# Side-chain changes in a minibinder against a blue copper domain protein

## The starting design

The starting design was a helical minibinder of 94 residues, modelled against a blue (type 1) copper domain-containing protein from Sphingomonadales. Every structure and binding effect described here was computed, not measured.

Target sequence: MSHRRSLAALTALILSSSVTAQSDMWSNARPLTLSLSSFKFEPSEILLEHDAPYRLHFVNGSSGGHDFAAKTFFAAARIKPEDAGKIRGGRVEVGGGESVDVQLIAPSSPGTYKVRCTHFMHSAFGMTGKVIVR

Starting binder sequence: MFEKFFKIFLKYAKKNVNDLTKEEFEQLFSVFREMKKNRGFEEFFKDFFDEGFFDDDFVEEMEDFFFSENFEQNFDDMLDELQEAYEKEFESSQ

Backbone model:
């Protein structure tokens, strides 16, 4: 009587679907340098494309602290989770001689958002700006 | 002194400090120094609001600043920032 051992060839088809690079929405962020100095932002008018990814590179070249206060802009943007703790009360604080990076997706709706420094008298002396989303 | 501060502050409050002439900047700077030297910020705050001349947005900003726990440090930091702006505009390269 014949041999009846059946071959259970279980071929585990493993789909190799490794994403080999940082190919998420944050890896294509456009760098944009925002300088804070005594009583000014440079540029004072910041043009962003709606829904585009940015890496905002805040640089304080002065010895005193400054912030970038833009509560409604940050609320409308989509902030990279790792950077969310850098925005407190709608402000990014940048110590003298320091820099801070914030990655975000620009708001989906076109609009204009006010920016000011909240340090004592800085906005009264002209440390203001705006973000223009197109 | 506080009246002098108001006049100078109002003259320049709608200008960027970086656009002031050297003489205007020195006047602003000297008033801030004299105010700190000769009277406390609480006395300045009281006299400031007794004028009744300022719009509501300005008054709100001043109240937020003057009732800060860190007002004295904030005042010193602002003076240091003014000094840095002055040096950048008028004493750079020398």

The binder lay across a hydrophobic patch formed by target F39, F120, M121 and F125. Its helices 4 and 5 surrounded F120, while V17, L28, F32 and L82 gathered around F125. At the polar rim, binder E81 hydrogen-bonded to target S38, S62 and H66, and binder E84 to target S63.

## Helices 4 and 5 at the F120 loop

The first candidate carried F65Y, which was predicted to enhance binding. In helix 4, F65 had rested against target H119 and F120. Tyrosine kept that packing, extended it to T118 and hydrogen-bonded to the backbone of T118 and F120. The added hydroxyl probably let the ring engage the loop's polar main chain as well as its side chains. This candidate became the current lead.

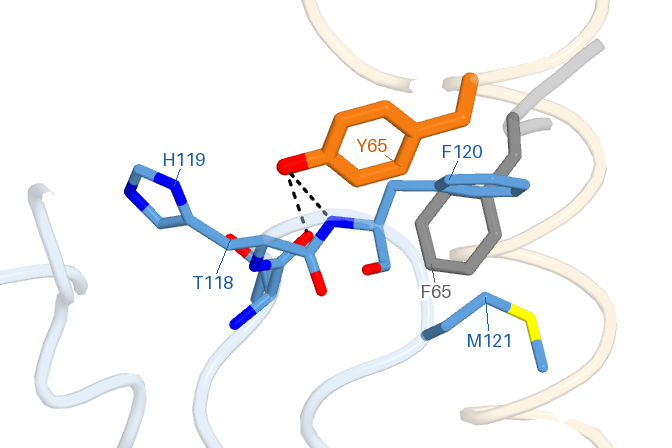
F65Y beside target T118, H119, F120 and M121, with the old side chain in gray, the new one in orange and target residues in blue. Only one of the repeated predictions is pictured each time, with dashes for its possible hydrogen bonds; a bond that most other predictions lack is treated as absent in the text.

Between the current lead and F9L+S30T+M78L+A85K, the better predicted binder was the variant. In helix 5, M78 had touched target F120 and M121, whereas leucine also reached F39 and F125, spanning the patch. K85 preserved the packing on F39, L9 gave up the phenylalanine's contacts with M121 and A124, and position 30 remained outside the interface. Binder N18 also gained contacts with target F39 and K40. The fit of L78 offered a plausible explanation, although it was not isolated, and all four changes were carried forward.

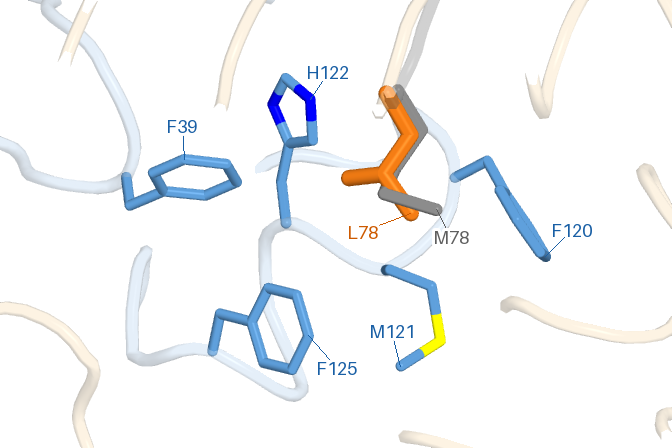
M78L among target F39, F120, M121, H122 and F125.

With E60Y+E61D+F66L+L78Y, predicted binding fell sharply, and the complex could not be modelled reliably. In the lead, E61 formed a salt bridge with target R116, F66 grazed F120 and E60 had no lasting contact. The shorter aspartate may have fallen short of R116, or tyrosine may have been too large and polar for the central site of L78. The lead was retained.

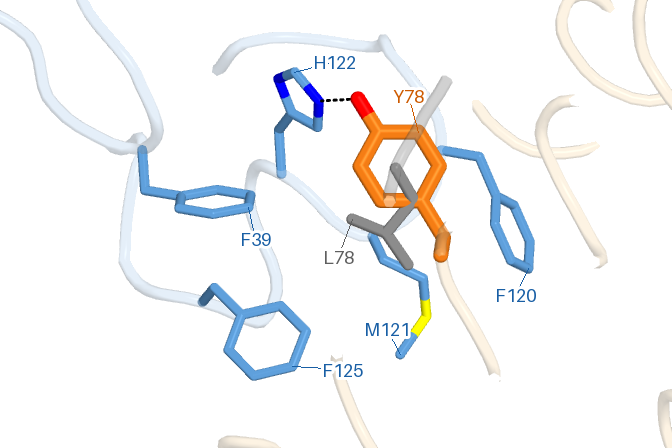
L78Y with target F39, F120, M121, H122 and F125.

## The binder's N16–N18 loop and the polar rim

N18M+D57N+L82I appeared in the model to impair binding severely, leaving no dependable placement on the target. Binder N18 had hydrogen-bonded to the backbone of target F39 and lain against K40, and methionine lacked the amide for such a bond. Isoleucine at 82 may also have fitted less well than leucine against F39 and F125. D57 had been outside the interface. None of these changes was kept.

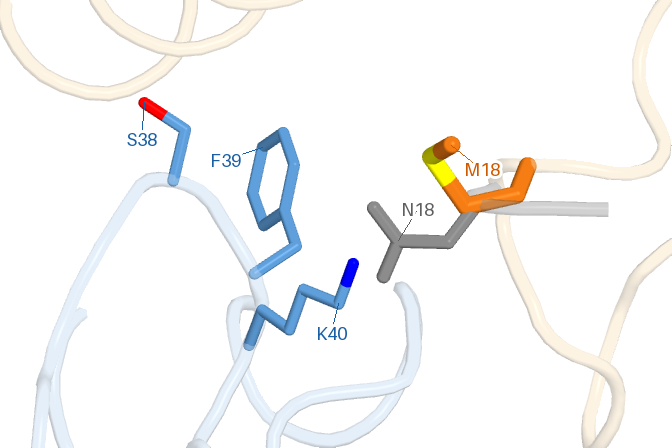
N18M near target S38, F39 and K40.

Compared with N16S+V17A+E84Q, the current lead was predicted to bind far better. Most local contacts survived: Q84 still hydrogen-bonded to target S63, and A17 kept its backbone bond to F125 and its packing on F39 and F125. S16 exchanged contact with G126 for a bond to the F125 backbone. Alanine offered less nonpolar surface than valine, and binder L82 and F49 lost their packing on target F125 and M121, respectively, suggesting a looser hydrophobic centre. The lead stood.

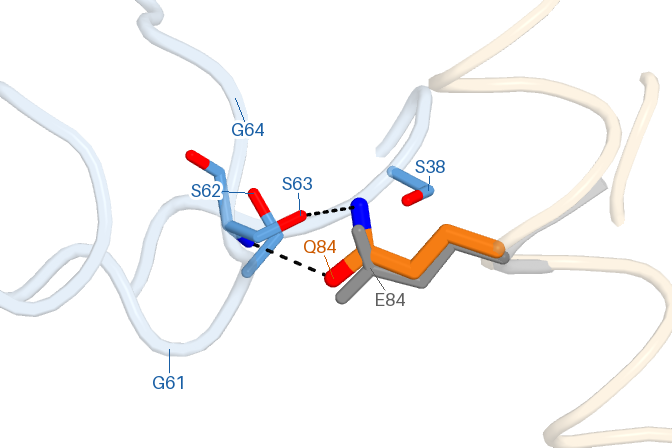
E84Q alongside target S38 and G61 through G64.

When E61Q+Y65V+F71V was introduced, computed binding dropped steeply, and the candidate was set aside. Q61 hydrogen-bonded to target S123 in place of the salt bridge to R116. V65 still touched F120 but could not make the tyrosine's bond to the T118 backbone, and V71 no longer reached F120. Removing a charge pair and shrinking two aromatic side chains probably weakened this whole flank.

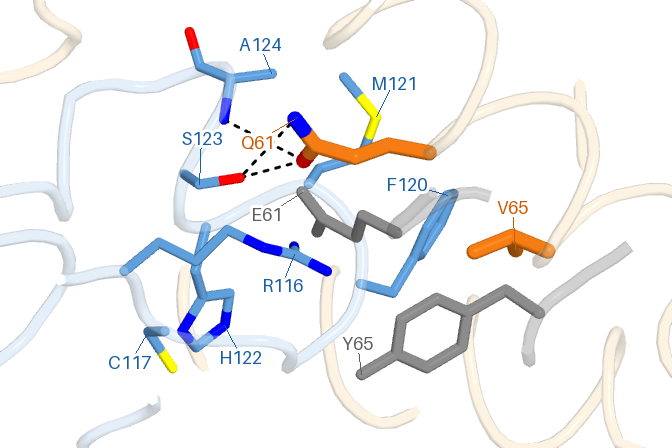
E61Q and Y65V with the target segment including R116, F120, M121 and S123.

The next candidate, L28R+Y65D+E81W, was predicted to weaken binding greatly and gave no trustworthy complex. It placed charges where binder L28 had packed on target F125 and Y65 on F120. It also put a bulky indole where E81 had hydrogen-bonded to S38, S62 and H66. Any of these could have disrupted the fit, and the lead was unchanged.

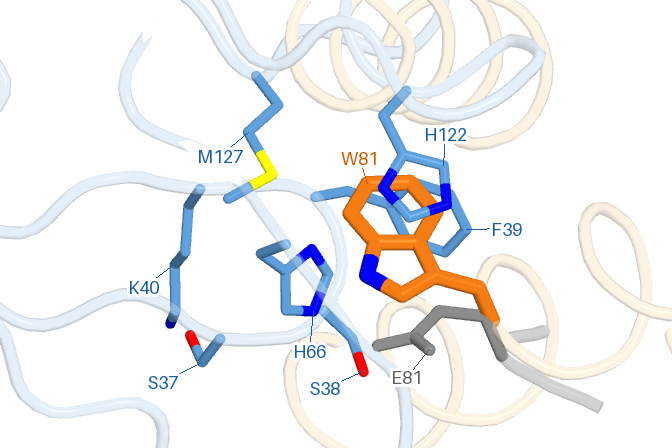
E81W, overlaid on the lead's pose, near target S38, F39, H66 and H122.

Of the current lead and N16T+E61S+E84S, the lead remained the better predicted binder. S61 only brushed target R116, and S84 only brushed S63, where the glutamates had made a salt bridge and hydrogen bonds, respectively. T16 bonded to the F125 backbone instead of lying against G126. Serine seemed too short to stand in for glutamate at these rim positions, although the changes were not separated.

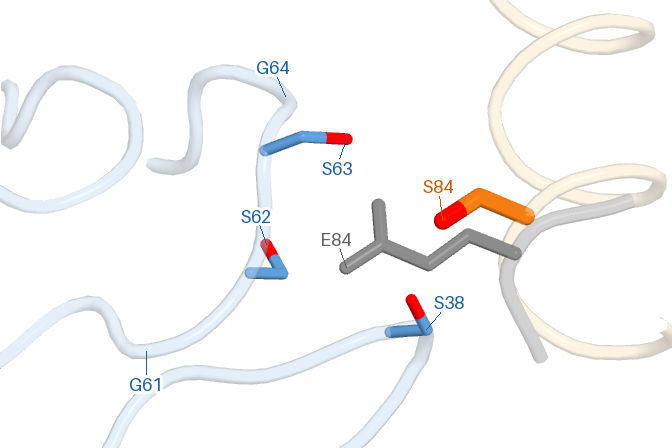
E84S facing target S62, S63 and their neighbours.

## The surroundings of F120 and F125

On making K14G+N74E+D77N, predicted binding rose, and the candidate became the current lead. The contacts did not explain the gain. G14 lost a marginal contact with target A124, E74 packed on F120 as asparagine had, and position 77 stayed clear of the target. Binder Y65 even lost its packing on T118 and H119, though it still bonded to the target backbone.

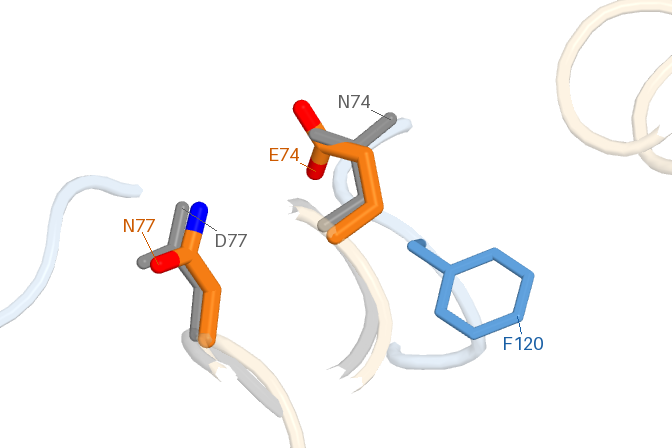
N74E and D77N shown with target F120.

The single change L28M, in helix 2, appeared to impair binding in the model and was not adopted. Both side chains packed on target F125, and the variant added contacts from E61 to target R116 and from Y65 to target H119, so the contacts gave no clear cause. Branched leucine may simply have fitted the ring more snugly than flexible methionine.

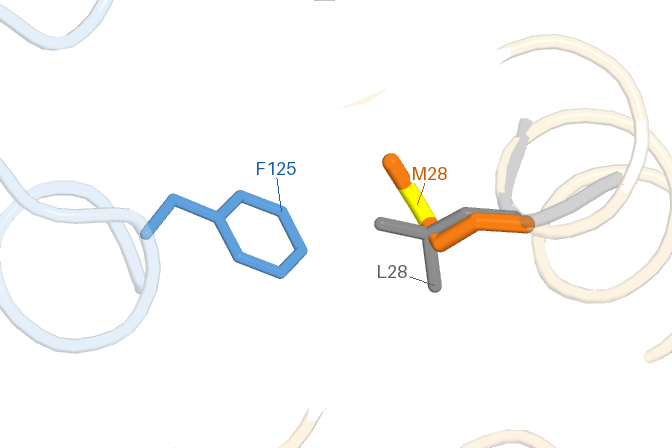
L28M against target F125.

Set against N18E+M62F+Y65F+K88E, the current lead was much the better predicted binder, and no reliable complex emerged for the variant. The changes removed the hydroxyl of Y65 and enlarged M62, which had packed on target F120 and M121. They also placed acids where N18 and K88 had hydrogen-bonded to the backbone of target F39 and G61. A carboxylate cannot donate a hydrogen bond, which may have mattered at either site. The lead was kept.

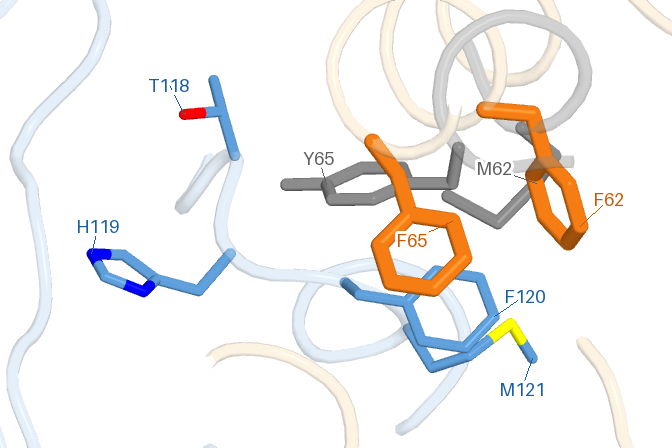
Y65F and M62F beside target T118, H119, F120 and M121.

## Helix 5 and the F39–F125 side of the patch

With E74F+F75W+E81Q, computed binding declined drastically, again without a credible placement, and the changes were discarded. Binder E74 and F75 had both packed on target F120, so enlarging them together may have crowded that ring. E81 had hydrogen-bonded to S38 and H66, but the effect of neutralising it could not be distinguished.

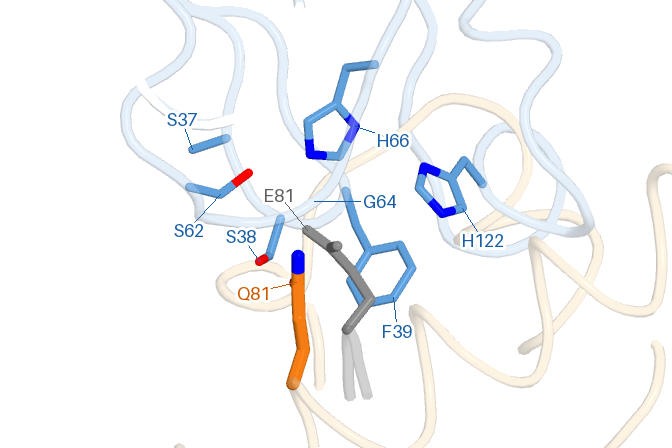
E81Q, superimposed on the lead's pose, near target S38, F39, H66 and H122.

N18K+Y65F+E81S was predicted to impair binding markedly and did not replace the lead. K18 lost the asparagine's hold on target F39 and K40, perhaps partly through repulsion from K40. F65 packed on F120 without the tyrosine's backbone bonds, reversing the earlier favourable change. S81 touched F39 and bonded to S38 through the backbone, but no longer reached H66 or H122. New hydrogen bonds from binder E61 and E74 evidently did not compensate.

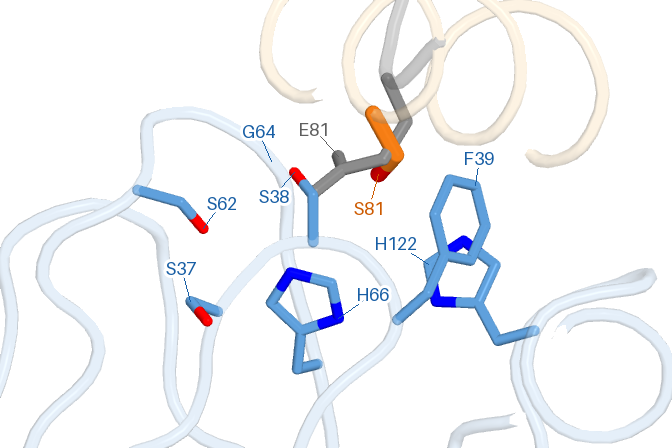
E81S with target S38, F39, S62, H66 and H122.

Between the current lead and V17S, the lead was by far the stronger predicted binder and stayed in place. Serine retained the backbone bond and contact with target F125, and even added a hydrogen bond to its main chain, but lost the packing on F39. Because this change was made alone, it suggested that nonpolar bulk between the two rings was worth more than extra hydrogen bonding.

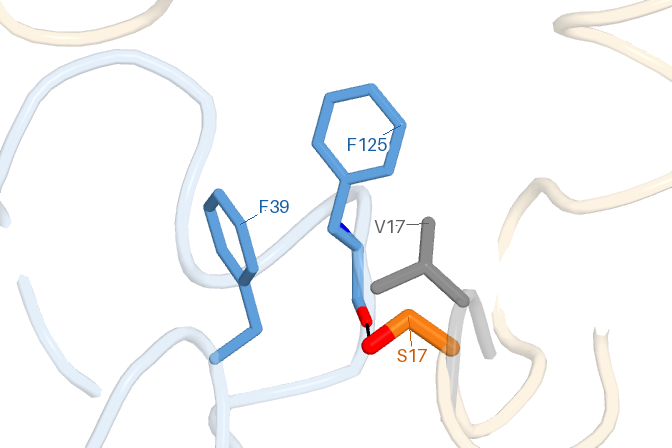
V17S next to target F39 and F125.

When L10V+F45L+E81S was made, predicted binding went up, and this candidate became the current lead. S81 kept only the packing on target F39, giving up the glutamate's bonds to S38 and H66. L45 merely grazed F120, where phenylalanine had packed on F120 and M121, and position 10 remained outside the interface. Binder E61 gained packing on target R116 and F66 on F120, but the contacts did not clearly account for the improvement. E81S was thus tolerated here, pointing toward N18K or Y65F in the earlier loss.

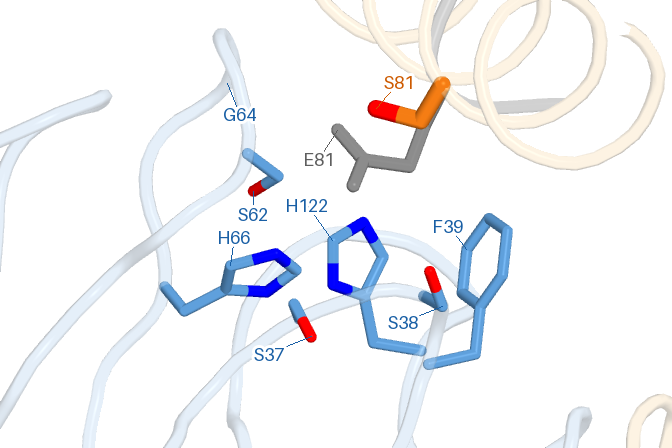
E81S in the site lined by target S38, F39, H66 and H122.

N18D+N70M+K88E appeared to impair modelled binding heavily, and the binder could not be placed with confidence. N70 had made no lasting contact with the target. Acids again replaced N18 and K88, probably breaking their hydrogen bonds to the backbone of target F39 and G61. Aspartate nearly matches asparagine in shape, which hinted that chemistry mattered more than size, though K88E could have been responsible. The lead was retained.

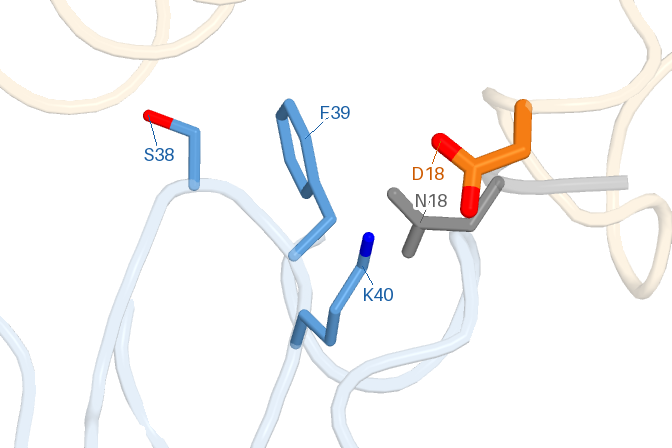
N18D near target S38, F39 and K40.

Of the current lead and L20F, the better predicted binder was the lead, which was kept. In its loop, L20 had made no lasting target contact, whereas phenylalanine reached F125. However, binder F75 lost its packing on target F120 and K88 its bond to G61, while F49 came against F120. The added ring may have shifted the binder at the expense of established contacts.

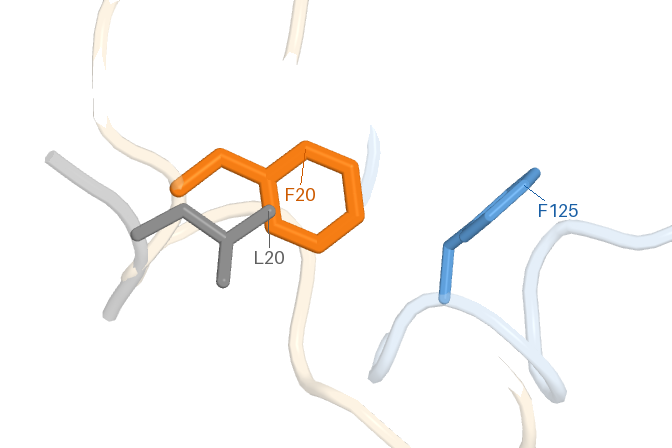
L20F with target F125.

## The complete interface

The best design combined F9L+L10V+K14G+S30T+F45L+F65Y+N74E+D77N+M78L+E81S+A85K. It was predicted to bind far better than the starting design, with a confidently modelled interface.

Final binder sequence: MFEKFFKILVKYAGKNVNDLTKEEFEQLFTVFREMKKNRGFEEFLKDFFDEGFFDDDFVEEMEDYFFSENFEQEFDNLLDSLQEKYEKEFESSQ

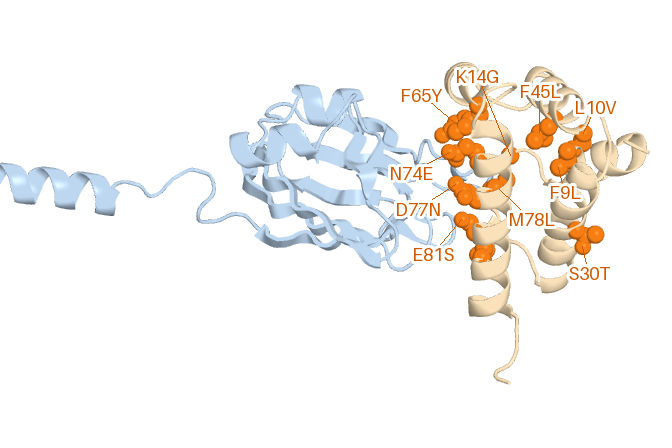
The final complex, with the target in pale blue, the binder in pale orange and side chains that differ from the start as orange spheres.

The predictions favoured close-fitting nonpolar side chains over target F39, F120, M121 and F125. Binder L78 spanned this patch, V17 and L82 bridged F39 and F125, and L28 and F32 covered F125, while M62, F66, F71 and F75 enclosed F120. Single changes supported valine over serine at 17, leucine over methionine at 28, leucine over phenylalanine at 20, and tyrosine over phenylalanine at 65, where the hydroxyl could reach the target backbone.

At the rim, the favoured designs had asparagine at binder position 18 for the target F39 backbone, glutamate at 61 for R116, a long polar side chain at 84 for S63, and lysine at 88 for the G61 backbone. These preferences were less certain because they came from combined changes. Position 81 accepted a small serine despite the lost hydrogen bonds. Overall, the predictions argued against adding charge or aromatic bulk at the centre of the patch, shortening the side chains at 61 and 84, and placing acids at 18 and 88.